How does a binder grip a surface where small nonpolar side chains lie among charged ones? On the RNA-binding S4 domain-containing protein from Sphingosinicellaceae, the site combines strands bearing valine and isoleucine with loops bearing arginine, aspartate and proline. A partner has to cover the hydrocarbon while leaving each charge with water or a polar neighbour.

Target sequence: MRLDKFLWFARLAPSRSQAQDLCESRRLRIDGRVVDRASALVRAGSVLSWPRGDEIIVVRVEGLPERRGPYVEARGFYTDLTPGRQAVTMAAQHDPLPEGLALA

Starting nanobody: EVQLVESGGGLVQPGGSLTLSCAASGSTISSYLMAWYRQAPGKKRELVAGILSSGSAFYMDSVKGRFTISRDNAKNSVYLQMNSLRAEDTAVYYCAATVLRRGELEDYWGQGTLVTVSS

Structure prediction before any mutation:
């Protein structure tokens, strides 16, 4: 799935244009690698990171949305790992969180 | 500037275990995003696991359930516990620190430690 569409559909960017700007700014990384194209591909299991203010945003892609749906649907496609944000739960040493934010 | 030195690599049999260590100096890593990467012969370097300043950890699917990343900020160190090792885990393992400076991400890398999984 295109990175800019993912950011837009998952509501990680407030507009398609801002999603494209982030992708092209060379400040966003997929699996630790800097990207510079809105067409860069993401998949379930990809780790996205970028700076926002004084923090590094880190999300793990849990699934690929087919549309820009409501927030409750959108938040199910990623896990927010950013420090100081409400983690969905402390990860067990065995698996990710079994709630609806994880894959089925 | 932070300097990272990996240790703990070696030869291990399939199904075995190994603990990698990453000692940091020159700066405190407590606020840094720390990660392990690996590079197998003839392949691109790939992310393995990461740990945020909060202690929240994440893993790539290839190692989830077998590897555990941890940090000890008092010792300025990061660890990778590797269990149930497979031949495909053979690689040079690199410790990396990512720090935010002036709104930009900067990376620092160790020199790597070799892990060989072979009968």
């Amino acid at each position: 799935m295109r990175l800019d569409k993912f950011l837009w559909f998952a509501r990680l960017a407030p507009s398609r244009s801002q999603a494209q700007d982030l992708c092209e700014s060379r400040r966003l990384r997929i699996d630790g690698r800097v990207v510079d194209r809105a067409s860069a591909l993401v998949r379930a299991g990809s780790v996205l990171s970028w700076p926002r203010g004084d923090e590094i945003i880190v999300v793990r892609v849990e699934g690929l949305p087919e549309r820009r749906g409501p927030y409750v649907e959108a938040r199910g496609f990623y896990t927010d790992l950013t420090p100081g944000r409400q983690a969905v739960t402390m990860a067990a040493q065995h698996d990710p969180l079994p709630e609806g934010l994880a894959l089925a | 500037e932070v300097q990272l030195v990996e240790s703990g690599g070696g030869l291990v049999q399939p199904g075995g275990s190994l603990t990698l260590s990453c000692a940091a100096s020159g700066s405190t890593i407590s606020s840094y995003l720390m990660a392990w990467y690996r590079q197998a012969p003839g392949k691109k370097r790939e992310l393995v696991a990461g740990i945020l300043s909060s202690g929240s950890a994440f893993y790539m699917d290839s190692v989830k359930g077998r590897f555990t990343i941890s940090r000890d900020n008092a010792k300025n160190s990061v660890y990778l516990q590797m269990n149930s090792l497979r031949a495909e885990d053979t690689a040079v393992y690199y410790c990396a620190a990512t720090v935010l400076r002036r709104g930009e991400l900067e990376d620092y890398w160790g020199q790597g430690t070799l892990v060989t999984v072979s009968s």

All structures and binding effects described here are predicted by computation, and none is measured. Numbering runs sequentially along each chain rather than by an antibody scheme. Each mutant is made from, and compared with, the working design, meaning the best nanobody so far. Target residues are always marked as such, and all others belong to the binder.

Does T98V, in CDR3, raise binding?

Prediction: It doesn't; binding is about flat, and T98 stays. Threonine only grazes target R29 and I56, and valine does the same. The two side chains have similar branched shapes, and exchanging a hydroxyl for a methyl seems to matter little at so light a contact.

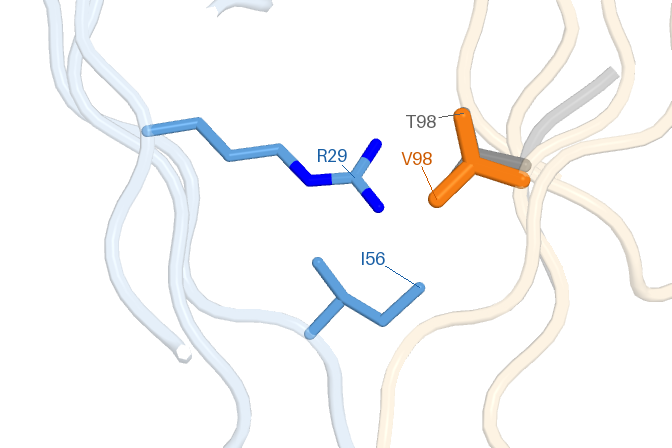
T98V beside target R29 and I56, with the old side chain gray, the new one orange and the target's residues blue. Dashes in these pictures mark polar contacts in a single prediction; a bond that most other predictions lack is treated as absent in the text.

Would the CDR2 mutant F58N outcompete the working design for the target?

Prediction: No, it would plausibly lose by a wide margin, so the edit is dropped. F58 rests against target V47, V58 and L81, a nonpolar cluster. The mutant has no reliable bound model, but asparagine is presumably too small and polar to cover that patch as a ring does.

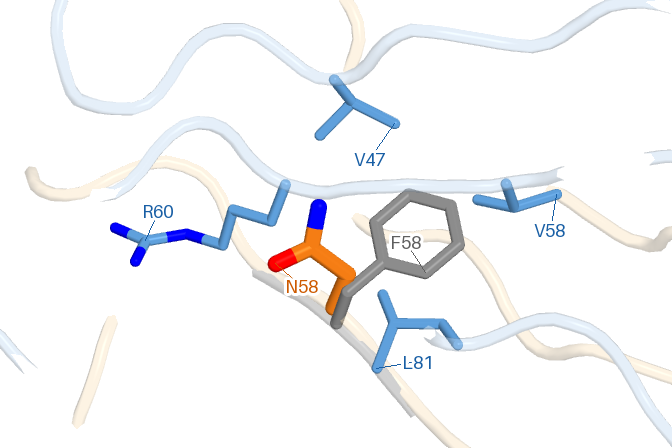
F58N laid onto the earlier design's pose, with target V47, V58, R60 and L81.

How do T98W and D107P, together in CDR3, affect this binder?

Prediction: The mutant probably falls far below the working design, and neither edit is kept. Beforehand, T98 brushes target R29 and I56, while D107 forms a salt bridge with that same arginine. Afterwards, the binder cannot be placed with confidence. Tryptophan may crowd the interface, and proline removes the charge and constrains the backbone, but their effects cannot be separated here.

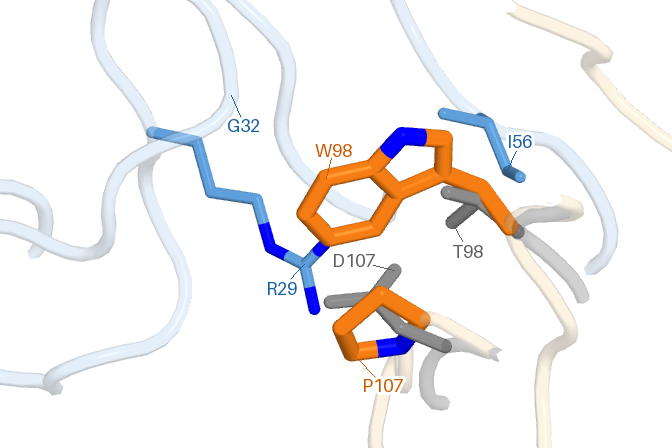
T98W and D107P laid onto the earlier design's pose, with target R29, G32 and I56.

Does L100M, in CDR3, strengthen binding?

Prediction: It doesn't; it weakens it, and L100 stays. Leucine lies against target P51, D54 and E55. Methionine keeps target P51 and E55 but loses D54, although binder L105 gains a contact with target W50. A longer, unbranched chain may fit this turn of the target less snugly.

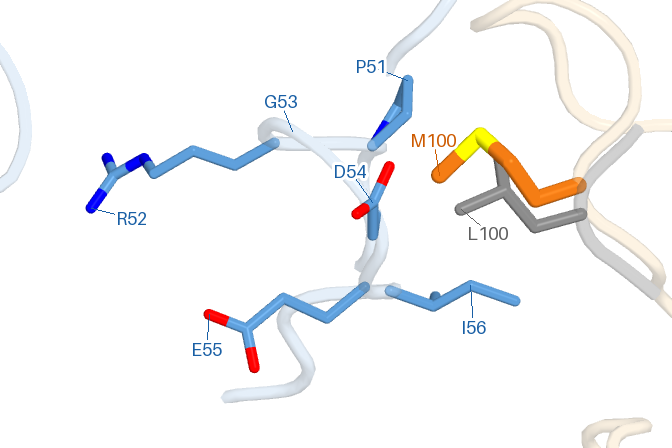
L100M with target P51, R52, G53, D54, E55 and I56.

Would L52K, in CDR2, give the mutant an edge over the working design?

Prediction: No, it would plausibly lose heavily, so L52 is retained. Leucine touches target V58 and T82, whereas the lysine mutant yields no dependable complex. A likely reason is the cost of stripping water from a positive charge beside a valine that cannot compensate for it.

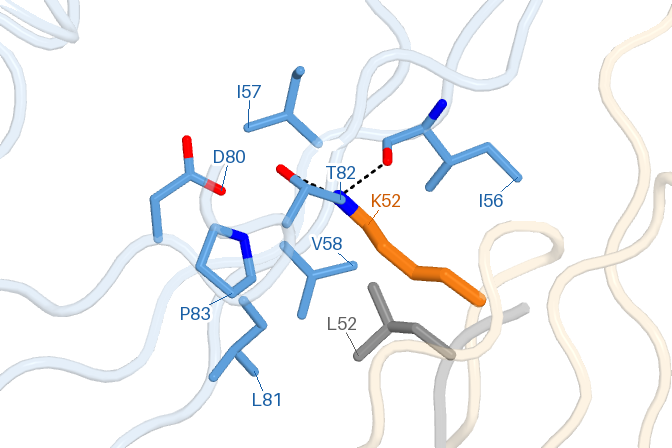
L52K with target I56, I57, V58, D80, L81, T82 and P83.

How does the CDR2 mutant F58Y compare with the working design?

Prediction: It probably outperforms it, and becomes the new working design. Tyrosine keeps the ring's contacts with target V47, V58 and L81. Elsewhere, binder Y59 gains a backbone hydrogen bond to target R60, and L52 loses its contact with target T82. The added hydroxyl has no evident partner, so the benefit may come from a small shift in how the binder sits.

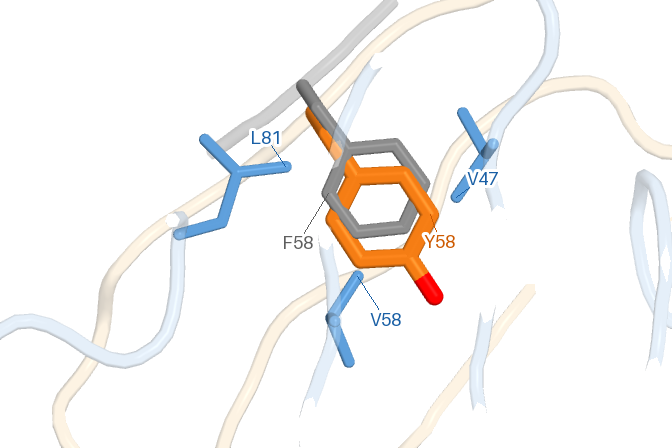
F58Y with target V47, V58 and L81.

Does Y58R, at the same position, raise binding?

Prediction: It doesn't; it lowers it sharply, and Y58 stays. Tyrosine covers target V47, V58 and L81, and with arginine no convincing bound arrangement emerges. Arginine has ample length, but it would bring a positive charge onto nonpolar surface near target R60, which suggests that size alone is insufficient.

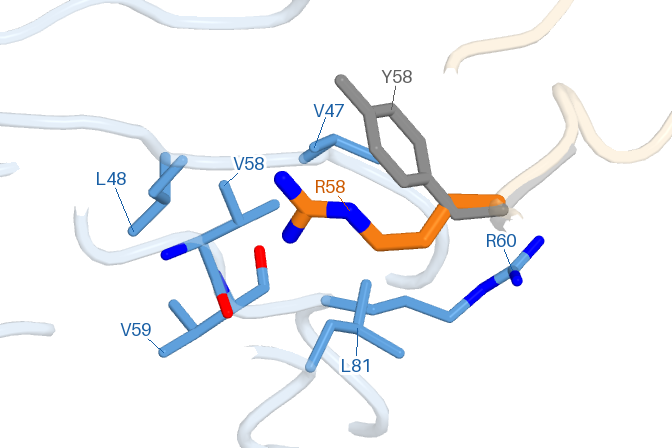
Y58R laid onto the earlier design's pose, with target V47, L48, V58, V59, R60 and L81.

Would the CDR2 mutant S56Y outcompete the working design?

Prediction: No, it would plausibly trail far behind, and it is set aside. Serine only skims target L81 and P83. A ring might seem a way to enlarge that contact, yet the mutant cannot be positioned reliably. Tyrosine may be too bulky to settle against this target loop.

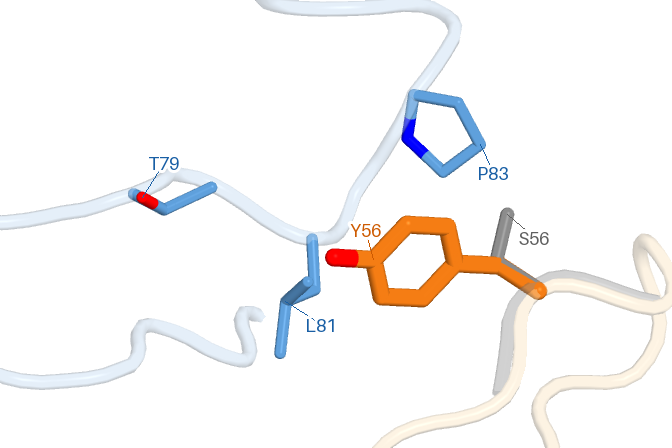
S56Y laid onto the earlier design's pose, with target T79, L81 and P83.

What does Y58T, in CDR2, do to this binder?

Prediction: The mutant probably underperforms by a large margin, so tyrosine remains. No trustworthy model shows what replaces the packing against target V47, V58 and L81. Threonine offers a hydroxyl and a methyl but probably lacks the reach to span the cluster. Together with the asparagine and arginine results, this points to a need for a broad aromatic face.

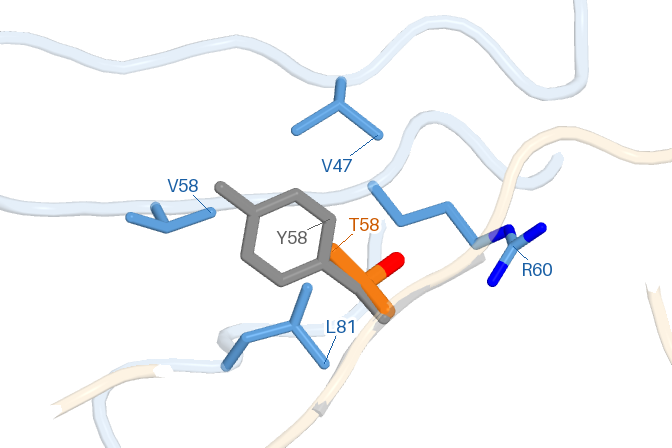
Y58T laid onto the earlier design's pose, with target V47, V58, R60 and L81.

Does L100V, in CDR3, raise binding?

Prediction: It does, and V100 joins Y58 in the working design. Before the edit, leucine contacts target D54, E55 and I56; valine instead meets target P51 and D54. Binder L105 gains a backbone hydrogen bond to target R29, T98 settles against target I56, and framework K44 meets target R33. Meanwhile, target R60 loses its backbone hydrogen bond with Y59 and its salt bridge with D61.

The shorter side chain may let CDR3 sit closer to the target, at some cost elsewhere. That reading also fits the poorer result with the longer methionine.

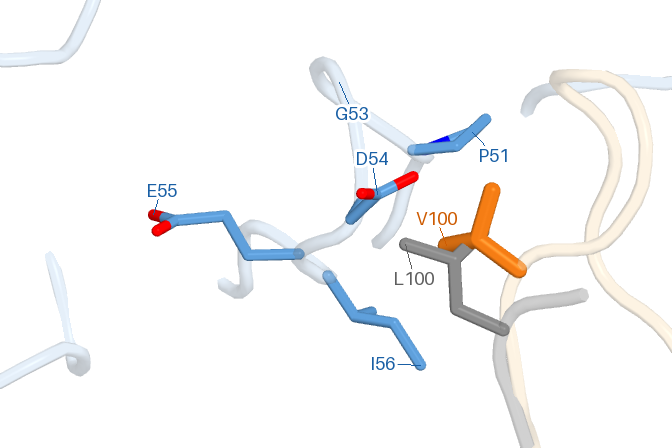
L100V with target P51, G53, D54, E55 and I56.

Would a mutant with S56T in CDR2 and L105M in CDR3 outcompete the working design?

Prediction: Yes, plausibly it would, and both edits are carried forward. S56, which by now rests on target P83, gives way to a threonine resting on target L81. M105 preserves leucine's backbone hydrogen bond to target R29 and its packing against target R29, W50, P51 and I56. V100 also gains a contact with target I56.

Threonine's extra methyl may suit the target leucine, and flexible methionine may mould itself better to its neighbours. Neither edit is tested alone, so the credit belongs to the pair.

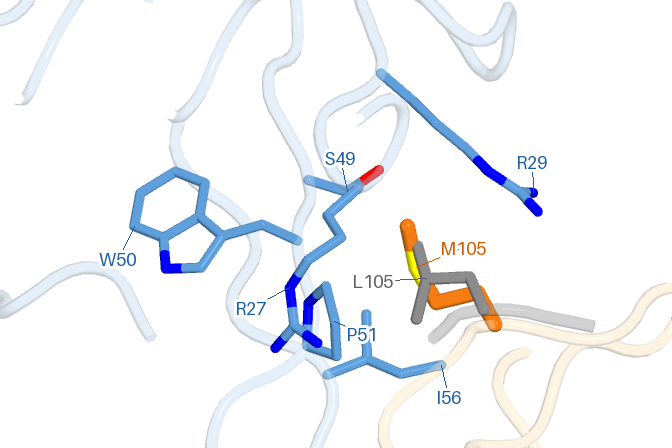
L105M with target R27, R29, S49, W50, P51 and I56.

How does T56Y, in CDR2, fare against the working design?

Prediction: It probably underperforms, and T56 stays. Threonine sits against target L81, which the larger tyrosine hardly reaches, although binder L52 picks up target P83. As with S56Y, the ring appears poorly suited to this spot: a bigger side chain need not make more contact.

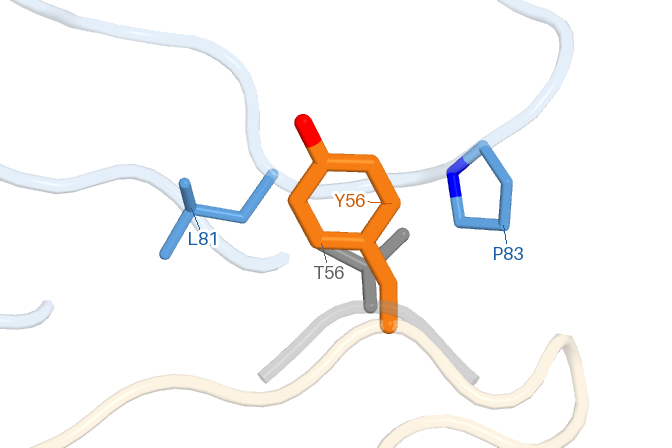
T56Y with target L81 and P83.

Does D107Q, in CDR3, improve binding?

Prediction: It doesn't; binding drops steeply, and D107 is retained. Aspartate pairs with the positive charge of target R29, and the glutamine mutant has no credible bound model. Glutamine can form hydrogen bonds, but it is neutral and longer. Because this edit comes alone, it gives good reason to infer that the short acidic side chain matters.

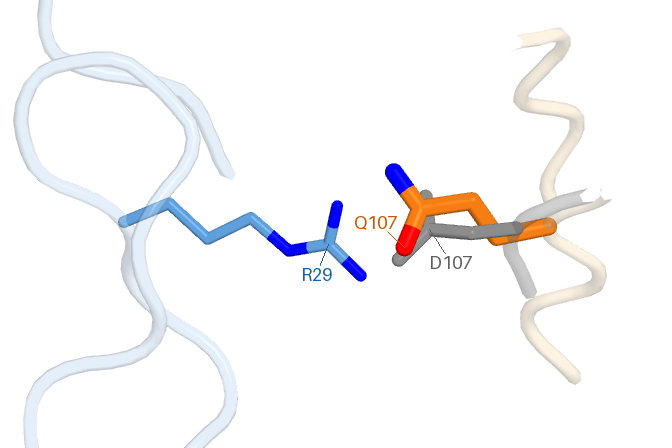
D107Q laid onto the earlier design's pose, with target R29.

Would a mutant with T56V in CDR2 and D107S in CDR3 beat the working design to the target?

Prediction: No, plausibly it would lose, and both edits are dropped. Valine makes only glancing contact with target L81, where threonine packs. Serine replaces the salt bridge to target R29 with a hydrogen bond, and framework M60 loses contact with target D31. Keeping a polar link to the arginine may explain why the loss is milder than with D107Q, though the edit at 56 clouds that comparison.

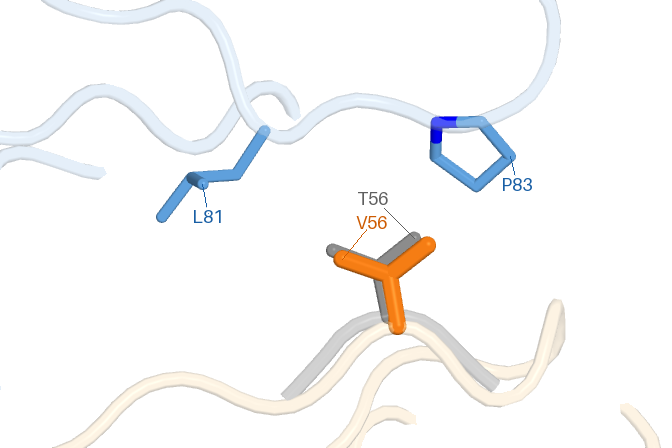
T56V with target L81 and P83.

How do S54T in CDR2 and G103A in CDR3 together affect the binder?

Prediction: The mutant probably matches the working design, which stays unchanged. Both serine and threonine at 54 lean on target P83, and both glycine and alanine at 103 make a backbone hydrogen bond to target R27. The two added methyl groups seem to be accommodated without contributing anything new.

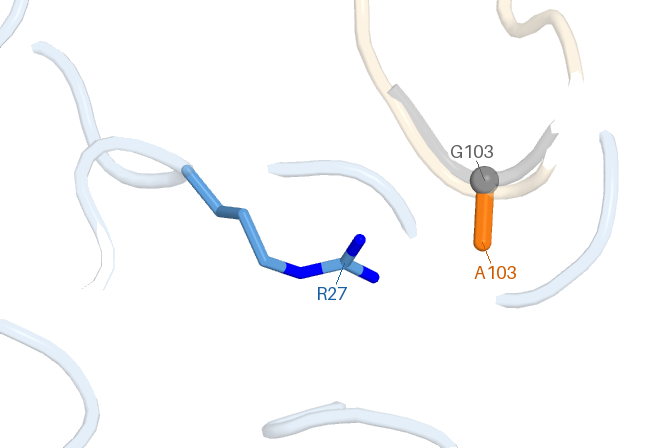
G103A with target R27.

Does combining T56N in CDR2 with D107G in CDR3 raise binding?

Prediction: It doesn't; it lowers it greatly, and neither edit is adopted. The working design has T56 against target L81 and D107 paired with target R29, while the mutant's placement is uncertain. Asparagine is a more polar neighbour for leucine, and glycine removes the charge and loosens the backbone. Either could contribute, although D107Q suggests that losing the aspartate could suffice.

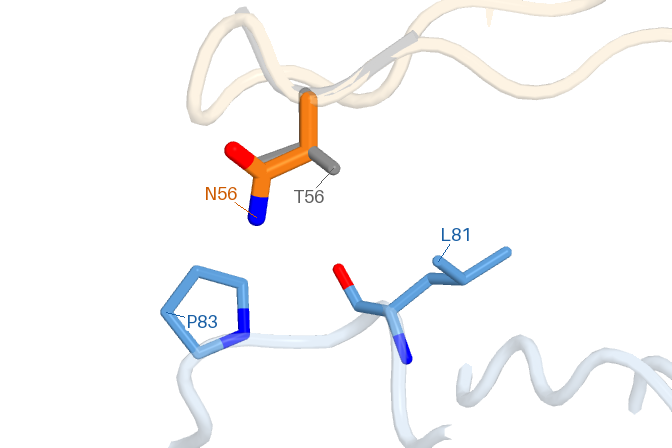
T56N laid onto the earlier design's pose, with target L81 and P83.

The best design of the series carries S56T, F58Y, L100V and L105M. It is predicted to bind far better than the starting nanobody, and its interface is modelled with confidence.

Final sequence: EVQLVESGGGLVQPGGSLTLSCAASGSTISSYLMAWYRQAPGKKRELVAGILSSGTAYYMDSVKGRFTISRDNAKNSVYLQMNSLRAEDTAVYYCAATVVRRGEMEDYWGQGTLVTVSS

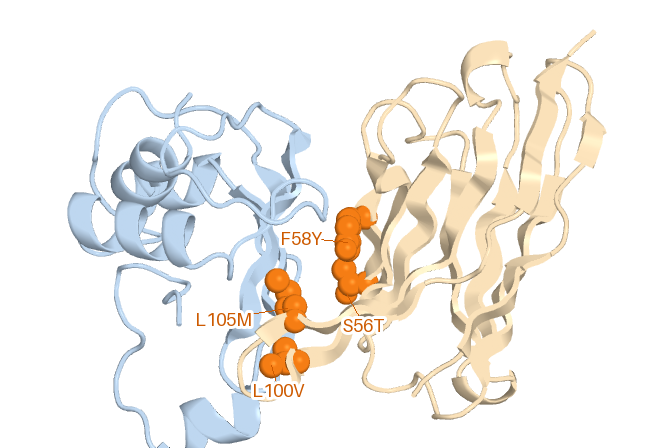
The whole final complex, with the target pale blue, the binder pale orange and the side chains that differ from the start as orange spheres.

What, then, does this target want from a binder? In CDR2, the predictions favor an aromatic ring at 58, preferably tyrosine, across target V47, V58 and L81. Leucine at 52 extends that nonpolar cover, while compact side chains at 54 and 56 meet target P83 and L81, respectively. The framework adds contacts along target D31, G32 and R33, though no edit tests their importance.

In CDR3, the predictions favor a short, branched valine at 100 against target P51, D54 and I56, and aspartate at 107 to pair with target R29. Between them, a nonpolar side chain at 105 lies against target R29, W50, P51 and I56, with methionine favored in combination with T56. Backbone hydrogen bonds from 103 and 105 engage target R27 and R29, respectively.

The changes to avoid, on these predictions, are a positive charge at 52 or 58, a small polar residue at 58, a bulky ring at 56, a longer chain at 100, and loss of the acid at 107.